# Design review of a minibinder against a putative NAD(P)H nitroreductase

A loop phenylalanine stands out at this site on a putative NAD(P)H nitroreductase from Bacteroidota, offering an aromatic face on a surface that also holds a lysine-rich stretch and a pair of strand hydroxyls. All structures and outcomes described here come from computation, and none has been measured.

Target sequence: MIFDIIKKRRSVFPVQYNDVQIETADIEKVLEAANWAPNHKCTEPWRFKVIQGDAKGRLGTFLSKKYEEVDPRPKAIKIKKLQENPQRASAIIAICMQRDTNESLPEWEEVAAVAMAVQNMWLQCTEMGIGCYWSSPGLIKYMDEFLTLAEGEKCLGFFYMGNFDGELSDGKRGPIEAKTEWIS

Starting binder, 67 residues: QRKYTPAEIKLMLEIVLTMAVDSDSTEETNDLFDTADDLITILQADPDDEAAQARAEEIIAKYGNNQ

Here is the predicted structure of the unmutated complex.
């Protein structure tokens, strides 16, 4: 049931991934799920760049060097983790957004549509038993130096994907009643 | 009263360090590195150390995989 998948979804971080590679067909299925997100005026603002193989190492090198370049006091452990985390994943999808060229709607609606697309990806991964996690470090603002971005396109983060072993802990949420107001 | 295994503490350490990598806040980054230092100390402590287990429980309650 869809509700069970929604409740089951968790972030699964790169340190938890094993060495079993995700098949291209499974990545394509996850991307297809994203493509069915609702979007105002049908602008379809999501863009995805799939980073695999040697490109994962190049991403890690780019992020760690950029951090070292732009941070006034770079920390050695953060340099190391930026280098290592992309290598732990089977695939990394750069989550990008294309601003509508006519600016026919506010940008927040386009960001919301991309977020809904990524939530679809997460639910699809959850159904398939694939681990995933949306990383959005401040370094994403430099991704035009690593990716070829179109005019009006920007990176919103990285969707890490990997197989993992074992069970995940149940999630917790405060009651929805505390976050709901009925107005009549 | 639950005892956390070294494997569970090591996983929590890696999660906390991942959060520090993703953070744009200097204050949050410093808090997360302080938390990572506490987890390293917990790994070195006697498994029956009550203070270490209480601190581990606090960290896991705050940062456990609820995302």
């Amino acid at each position: 049931m869809i509700f069970d998948i929604i409740k089951k979804r968790r972030s699964v971080f790169p340190v938890q991934y094993n060495d079993v590679q995700i098949e291209t067909a499974d990545i394509e299925k996850v991307l297809e799920a994203a493509n069915w997100a609702p979007n105002h005026k049908c602008t379809e603002p999501w863009r995805f760049k799939v980073i695999q193989g040697d490109a994962k190492g190049r991403l890690g090198t780019f992020l760690s060097k950029k951090y070292e370049e732009v941070d006034p006091r770079p920390k050695a452990i953060k340099i190391k983790k930026l280098q290592e985390n992309p290598q732990r994943a089977s695939a990394i999808i750069a989550i990008c957004m294309q601003r509508d060229t006519n600016e026919s709607l506010p940008e927040w609606e386009e960001v919301a549509a991309v977020a809904m697309a990524v939530q679809n990806m997460w639910l699809q991964c959850t159904e398939m038993g694939i681990g995933c996690y949306w990383s959005s470090p401040g370094l994403i603002k430099y991704m035009d130096e690593f990716l070829t971005l179109a005019e009006g396109e920007k990176c919103l983060g990285f969707f890490y994907m990997g197989n993992f072993d074992g069970e995940l802990s149940d999630g917790k949420r405060g009651p929805i009643e505390a976050k709901t107001e009925w107005i009549s | 009263q639950r005892k956390y295994t070294p494997a569970e503490i090591k996983l929590m350490l890696e999660i906390v360090l991942t959060m520090a990598v993703d953070s744009d806040s200097t204050e949050e980054t410093n808090d997360l590195f302080d938390t990572a230092d506490d987890l390293i100390t917990i790994l070195q402590a006697d498994p029956d150390d009550e203070a270490a287990q209480a601190r581990a429980e606090e960290i896991i309650a705050k940062y456990g995989n609820n995302q």

The binder's first helix supplies most of the starting interface. Its I15 and T18 rest against target F13, its E14 forms a salt bridge with target K81, its V21 meets target K81 and L82, and its D22 hydrogen-bonds to target Y133 and S135. On the second helix, binder F33 lies against target K75 and I77, while N66 in the binder's tail reaches target K172 and R173.

Each variant makes replacements in the template, meaning the best binder so far.

Variant 1. S25P is superior to the starting design by the score and becomes the template. The loop serine has no lasting target contact, and the proline only grazes target D71. The pose shifts, however: binder L11, I15 and M19 gain contacts with target V15, Q16 and F13, respectively, while binder F33 leaves target K75. Proline restricts the backbone, so it may help by changing how the helices sit.

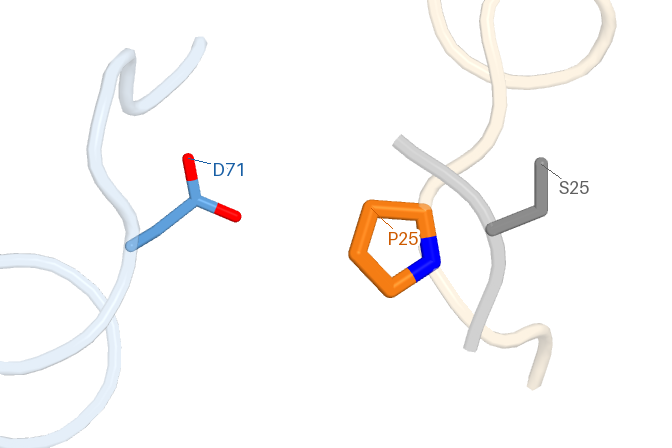
S25P near target D71, with the old binder laid onto the new pose, the old side chain gray, the new one orange and the target residue blue. In every panel, a dashed line is a polar contact in that particular model; only those that persist from model to model count as bonds in the text.

Variant 2. D22S is far inferior by the score. The aspartate on the first helix hydrogen-bonds to target Y133 and S135, and with serine there the binder has no reliable pose. A carboxylate is a good acceptor for these hydroxyls, and the shorter, neutral serine probably cannot span them.

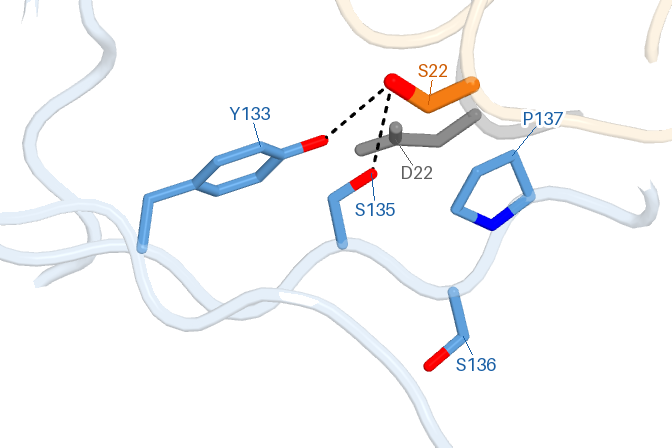
D22S with target Y133, S135, S136 and P137.

Variant 3. L17F+V21M+D22L is far inferior to the template, and its placement is uncertain. Leucine cannot make the hydrogen bonds of binder D22. The other replacements add bulk where binder L17 brushes target K81 and binder V21 fits among target K78, K81 and L82. Lost bonds and crowding are both plausible causes.

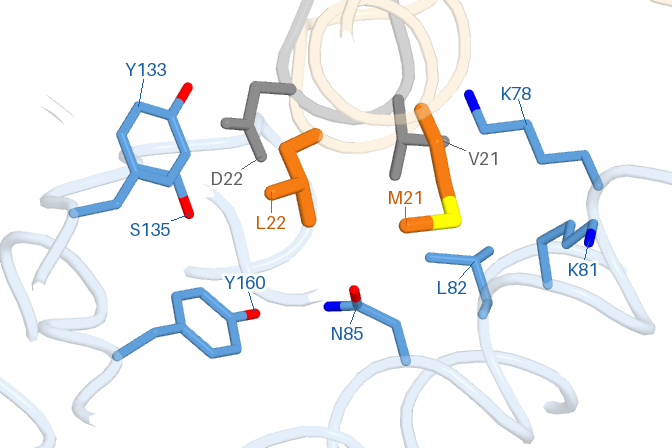
D22L and V21M among target K78, K81, L82, Y133 and S135.

Variant 4. With T18K+D24Y, the design is far inferior by the score and yields no dependable complex. In the template, T18 touches target F13 and the loop residue D24 skims target G138. A lysine at binder position 18 may be repelled by target K81, though the bulky new tyrosine could also be responsible.

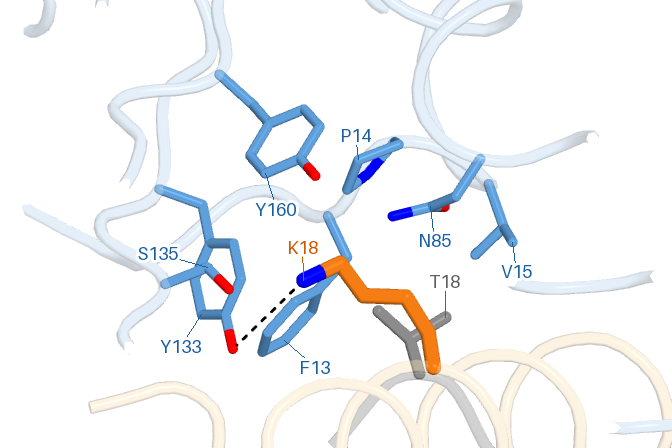
T18K with target F13, P14, V15, N85 and Y133.

Variant 5. E14Q+N30D+D37E proves far inferior, with no trustworthy pose to inspect. The replacements remove the charge that binder E14 presents to target K81, add a charge beside target K75, and lengthen the side chain lying on target I77. This variant alone cannot separate their effects.

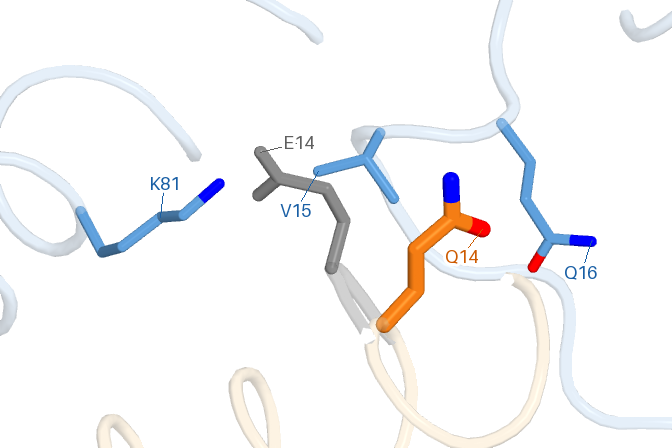
E14Q beside target V15, Q16 and K81.

Variant 6. N30D alone is far inferior by the score, enough to account for the previous result. Binder N30, on the second helix, rests against target K75, whereas the aspartate version cannot be placed with confidence. An acid beside a lysine looks attractive, so the contacts do not explain the loss.

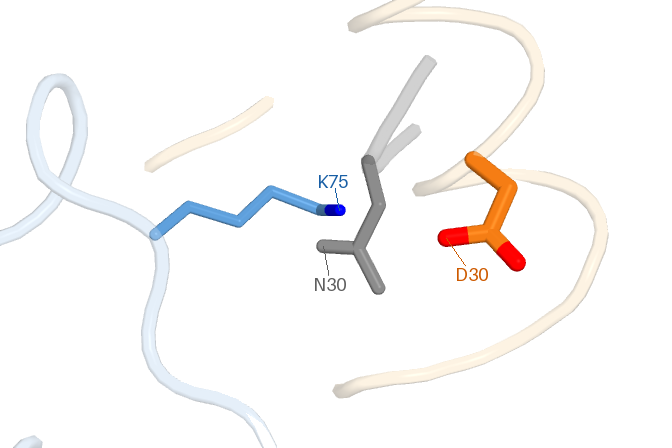
N30D beside target K75.

Variant 7. I15Y is inferior to the template. Isoleucine touches both target F13 and Q16, while tyrosine keeps only F13. Binder M19 also loses target F13, and binder N30 and D34 lose interactions with target K75, although new contacts form with target K75, I77 and K78. The large ring seems to disturb the seating of the first helix.

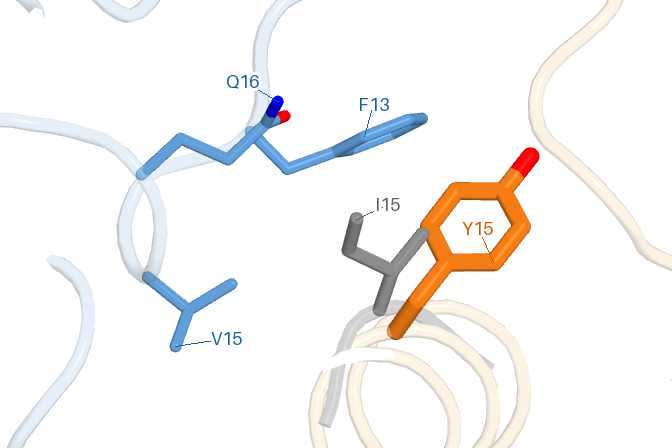
I15Y with target F13, V15 and Q16.

Variant 8. V21A+D22T is far inferior by the score, and no convincing pose emerges. Alanine offers less nonpolar surface to target K78, K81 and L82, and threonine lacks the carboxylate that engages target Y133 and S135. The result is consistent with a need for binder D22, without isolating it.

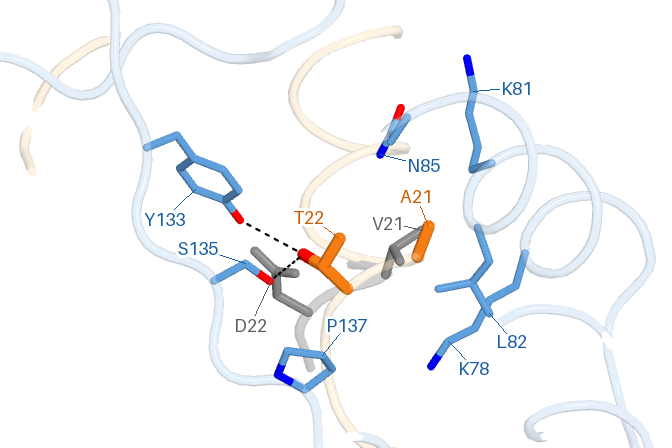
D22T and V21A among target K78, K81, L82, Y133 and S135.

Variant 9. T18D is superior by the score and is carried forward. Threonine touches only target F13. Aspartate lies against target F13, P14, V15 and K81, forms a salt bridge with that lysine, and hydrogen-bonds to target N85 and the V15 backbone. These partners probably repay the cost of taking a carboxylate out of water. Nearby, binder D22 loses its bond to target Y133 but gains contact with target P137.

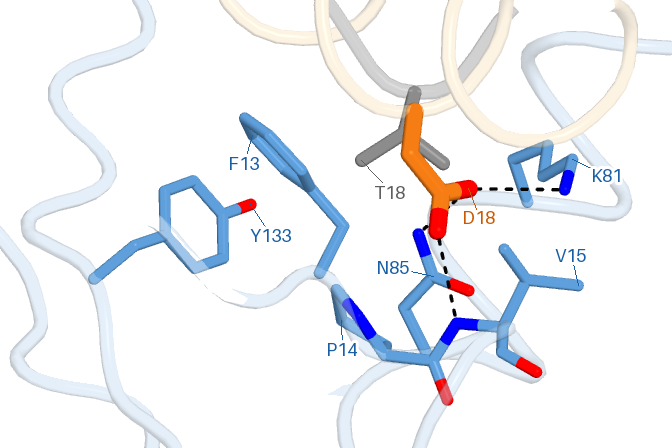
T18D with target F13, P14, V15, K81 and N85.

Variant 10. F33L is far inferior to this template. Phenylalanine spans target K75, I77 and K78, and the smaller leucine here misses K78. The backbone bond from binder V21 to that lysine also disappears, along with some first-helix contact with target P14 and V15. A looser hold on target K78 may outweigh the bonds gained to target Y133 and S11.

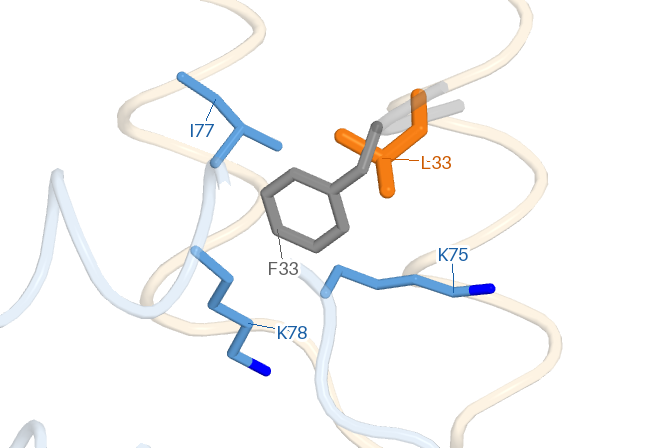
F33L against target K75, I77 and K78.

Variant 11. E14Q alone is about level by the score, so the template keeps E14. Glutamine still rests on target V15 and exchanges the salt bridge with target K81 for a hydrogen bond. A neutral polar side chain of similar length apparently suffices here, which further implicates N30D in variant 5.

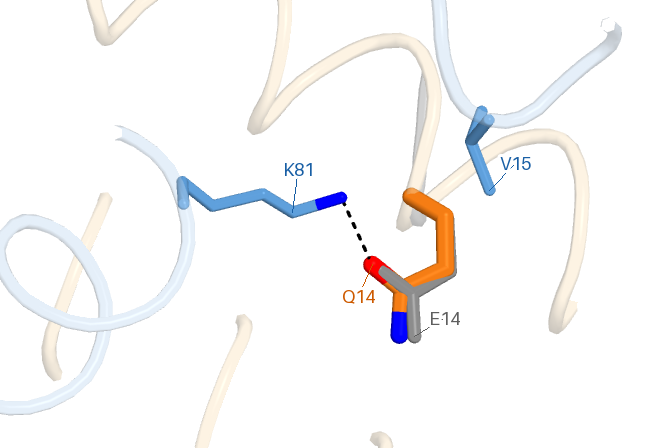
E14Q with target V15 and K81.

Variant 12. Y4R+K10I+N66H is superior, and all three replacements enter the template. Binder positions 4 and 10 make no persistent target contact before or after. In the tail, N66 lies against target R10 and S11, whereas H66 meets target F13 and bonds through its backbone to target R10. Neighboring binder Q67 gains bonds to the backbones of target S11 and K172, plus contact with target R173. Better tail anchoring is a plausible cause, but no single replacement can take the credit.

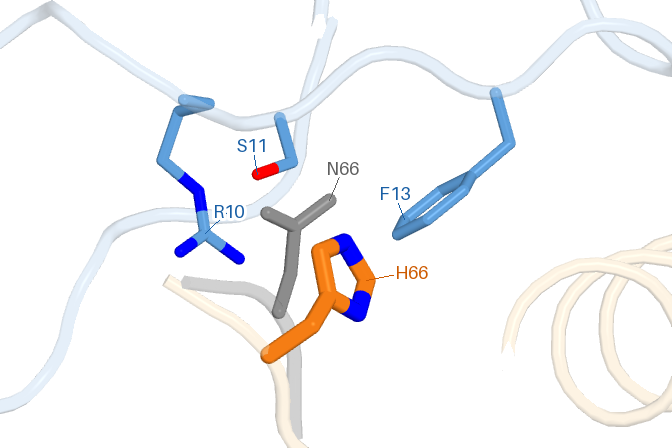
N66H near target R10, S11 and F13.

Variant 13. I15M+D18L+D34G comes out far inferior by the score. Methionine preserves the contacts with target F13 and Q16. Leucine remains against target F13 and P14 but gives up the polar links to target V15, K81 and N85. Glycine removes a salt bridge to target K75 and may destabilize the second helix. The two lost aspartates are the likelier causes.

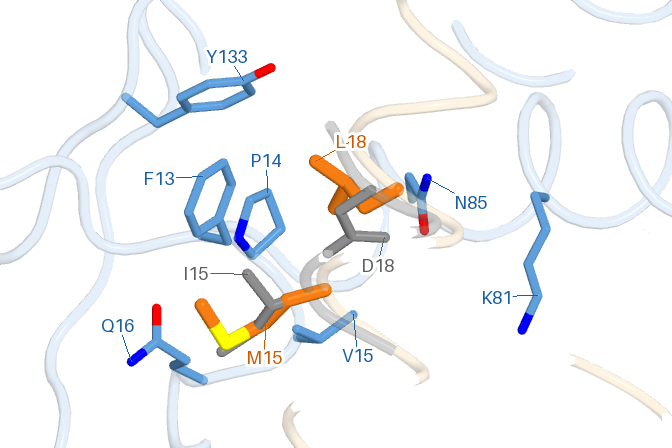
D18L and I15M among target F13, P14, V15, Q16, K81 and N85.

Variant 14. S23E+F33L is superior by the score, and the pair is adopted. Binder S23 only brushes target K78, while E23 bonds to it through the backbone. Binder L33 now reaches target K75, I77 and K78, binder V21 gains contact with that same K78, and binder D22 recovers its bond to target Y133. The contrast with variant 10 suggests that leucine works when target K78 stays engaged. Either S23E or the replacements from variant 12 could make that possible.

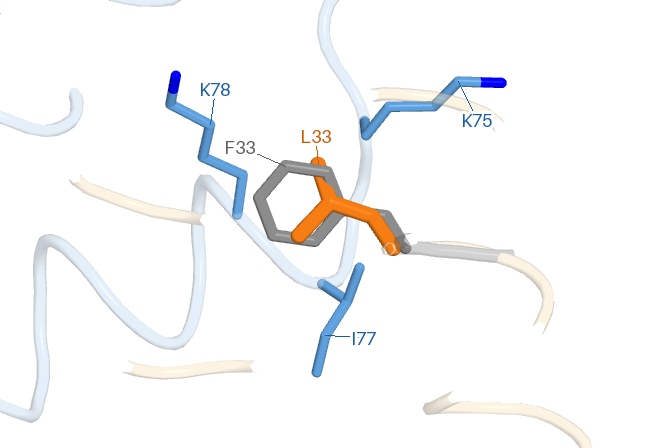
F33L with target K75, I77 and K78.

Variant 15. I15W+E23D is far inferior to the new template. Aspartate retains the backbone bond to target K78, but tryptophan, like tyrosine earlier, keeps target F13 and loses target Q16. Binder D22 loses target Y133, and the tail loses links to target F13 and K172. Aromatic bulk at binder position 15 is again suspect, although the shorter loop acid may contribute.

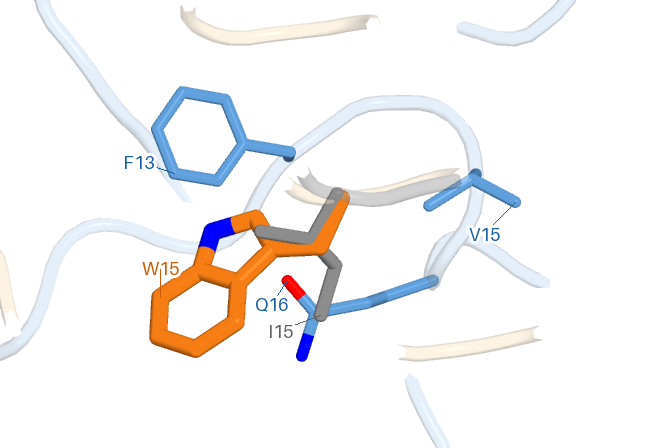
I15W beside target F13, V15 and Q16.

Variant 16. D18E+D22N+H66N leaves the design far inferior by the score. The longer glutamate keeps the bond to target N85 but misses target K81 and the V15 backbone, suggesting that reach matters as well as charge. Binder N22 still bonds to target Y133 and S135, though without a charge. Binder N66 trades target F13 for R10 and S11, and binder Q67 loses its bonds to target S11 and K172. Any of the three replacements may contribute.

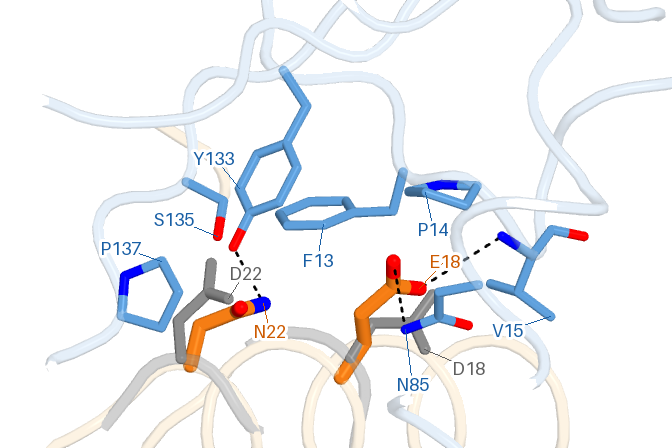
D18E and D22N among target F13, P14, V15, N85, Y133 and S135.

Variant 17. V21L is roughly equal to the template by the score and is not kept. Leucine holds on to target K78 and K81 but loses valine's contact with target L82 and its backbone bond to target K78. Binder D22 swaps its bond to target Y133 for one to the backbone of target S136. The contacts do not make clear why these losses cost so little.

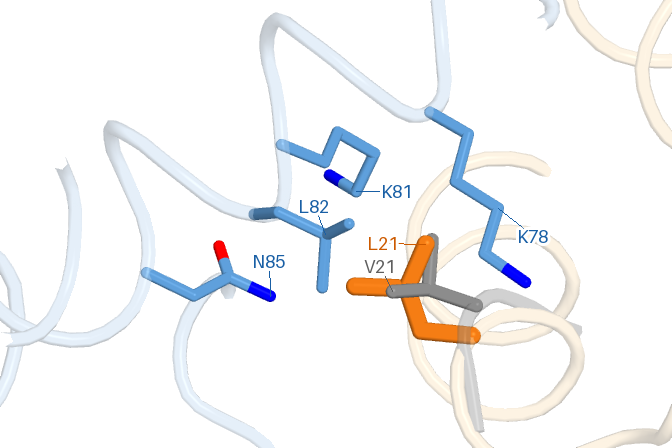
V21L with target K78, K81, L82 and N85.

The best design overall is variant 14, which carries Y4R+K10I+T18D+S23E+S25P+F33L+N66H. It is far superior to the start by the score, and its interface is predicted with confidence.

Final binder: QRKRTPAEIILMLEIVLDMAVDEDPTEETNDLLDTADDLITILQADPDDEAAQARAEEIIAKYGNHQ

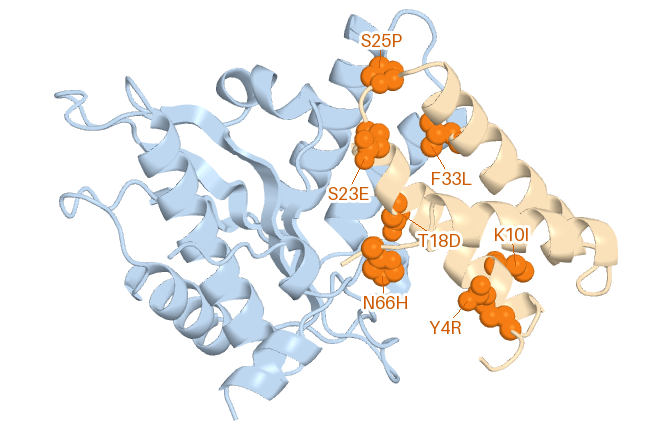
The whole final complex, with the target pale blue, the binder pale orange and the side chains that differ from the start as orange spheres.

The predictions favor two aspartates on successive turns of the binder's first helix. D18 joins target K81, N85 and the V15 backbone, and D22 engages target Y133 and S135. Every variant that replaces either aspartate is far inferior, although only D22S does so in isolation. Around them, aliphatic side chains are favored: isoleucine at binder position 15 against target F13 and Q16, and valine or leucine at position 21 along target K78 and K81. Binder position 14 accepts glutamate or glutamine as a partner for target K81.

Beyond that helix, the predictions favor proline at binder position 25 and a second helix that covers target K75, I77 and K78. That face uses a neutral N30, an acidic D34 and a hydrophobic residue at 33, where leucine succeeds only in the later setting that includes E23. The favored tail lays H66 on target F13 and bonds Q67 to the target's backbone, though its contribution is not isolated. The replacements to avoid are large aromatics at binder position 15, aspartate at 30 and, on the evidence available, changes to the length or charge of D18 and D22.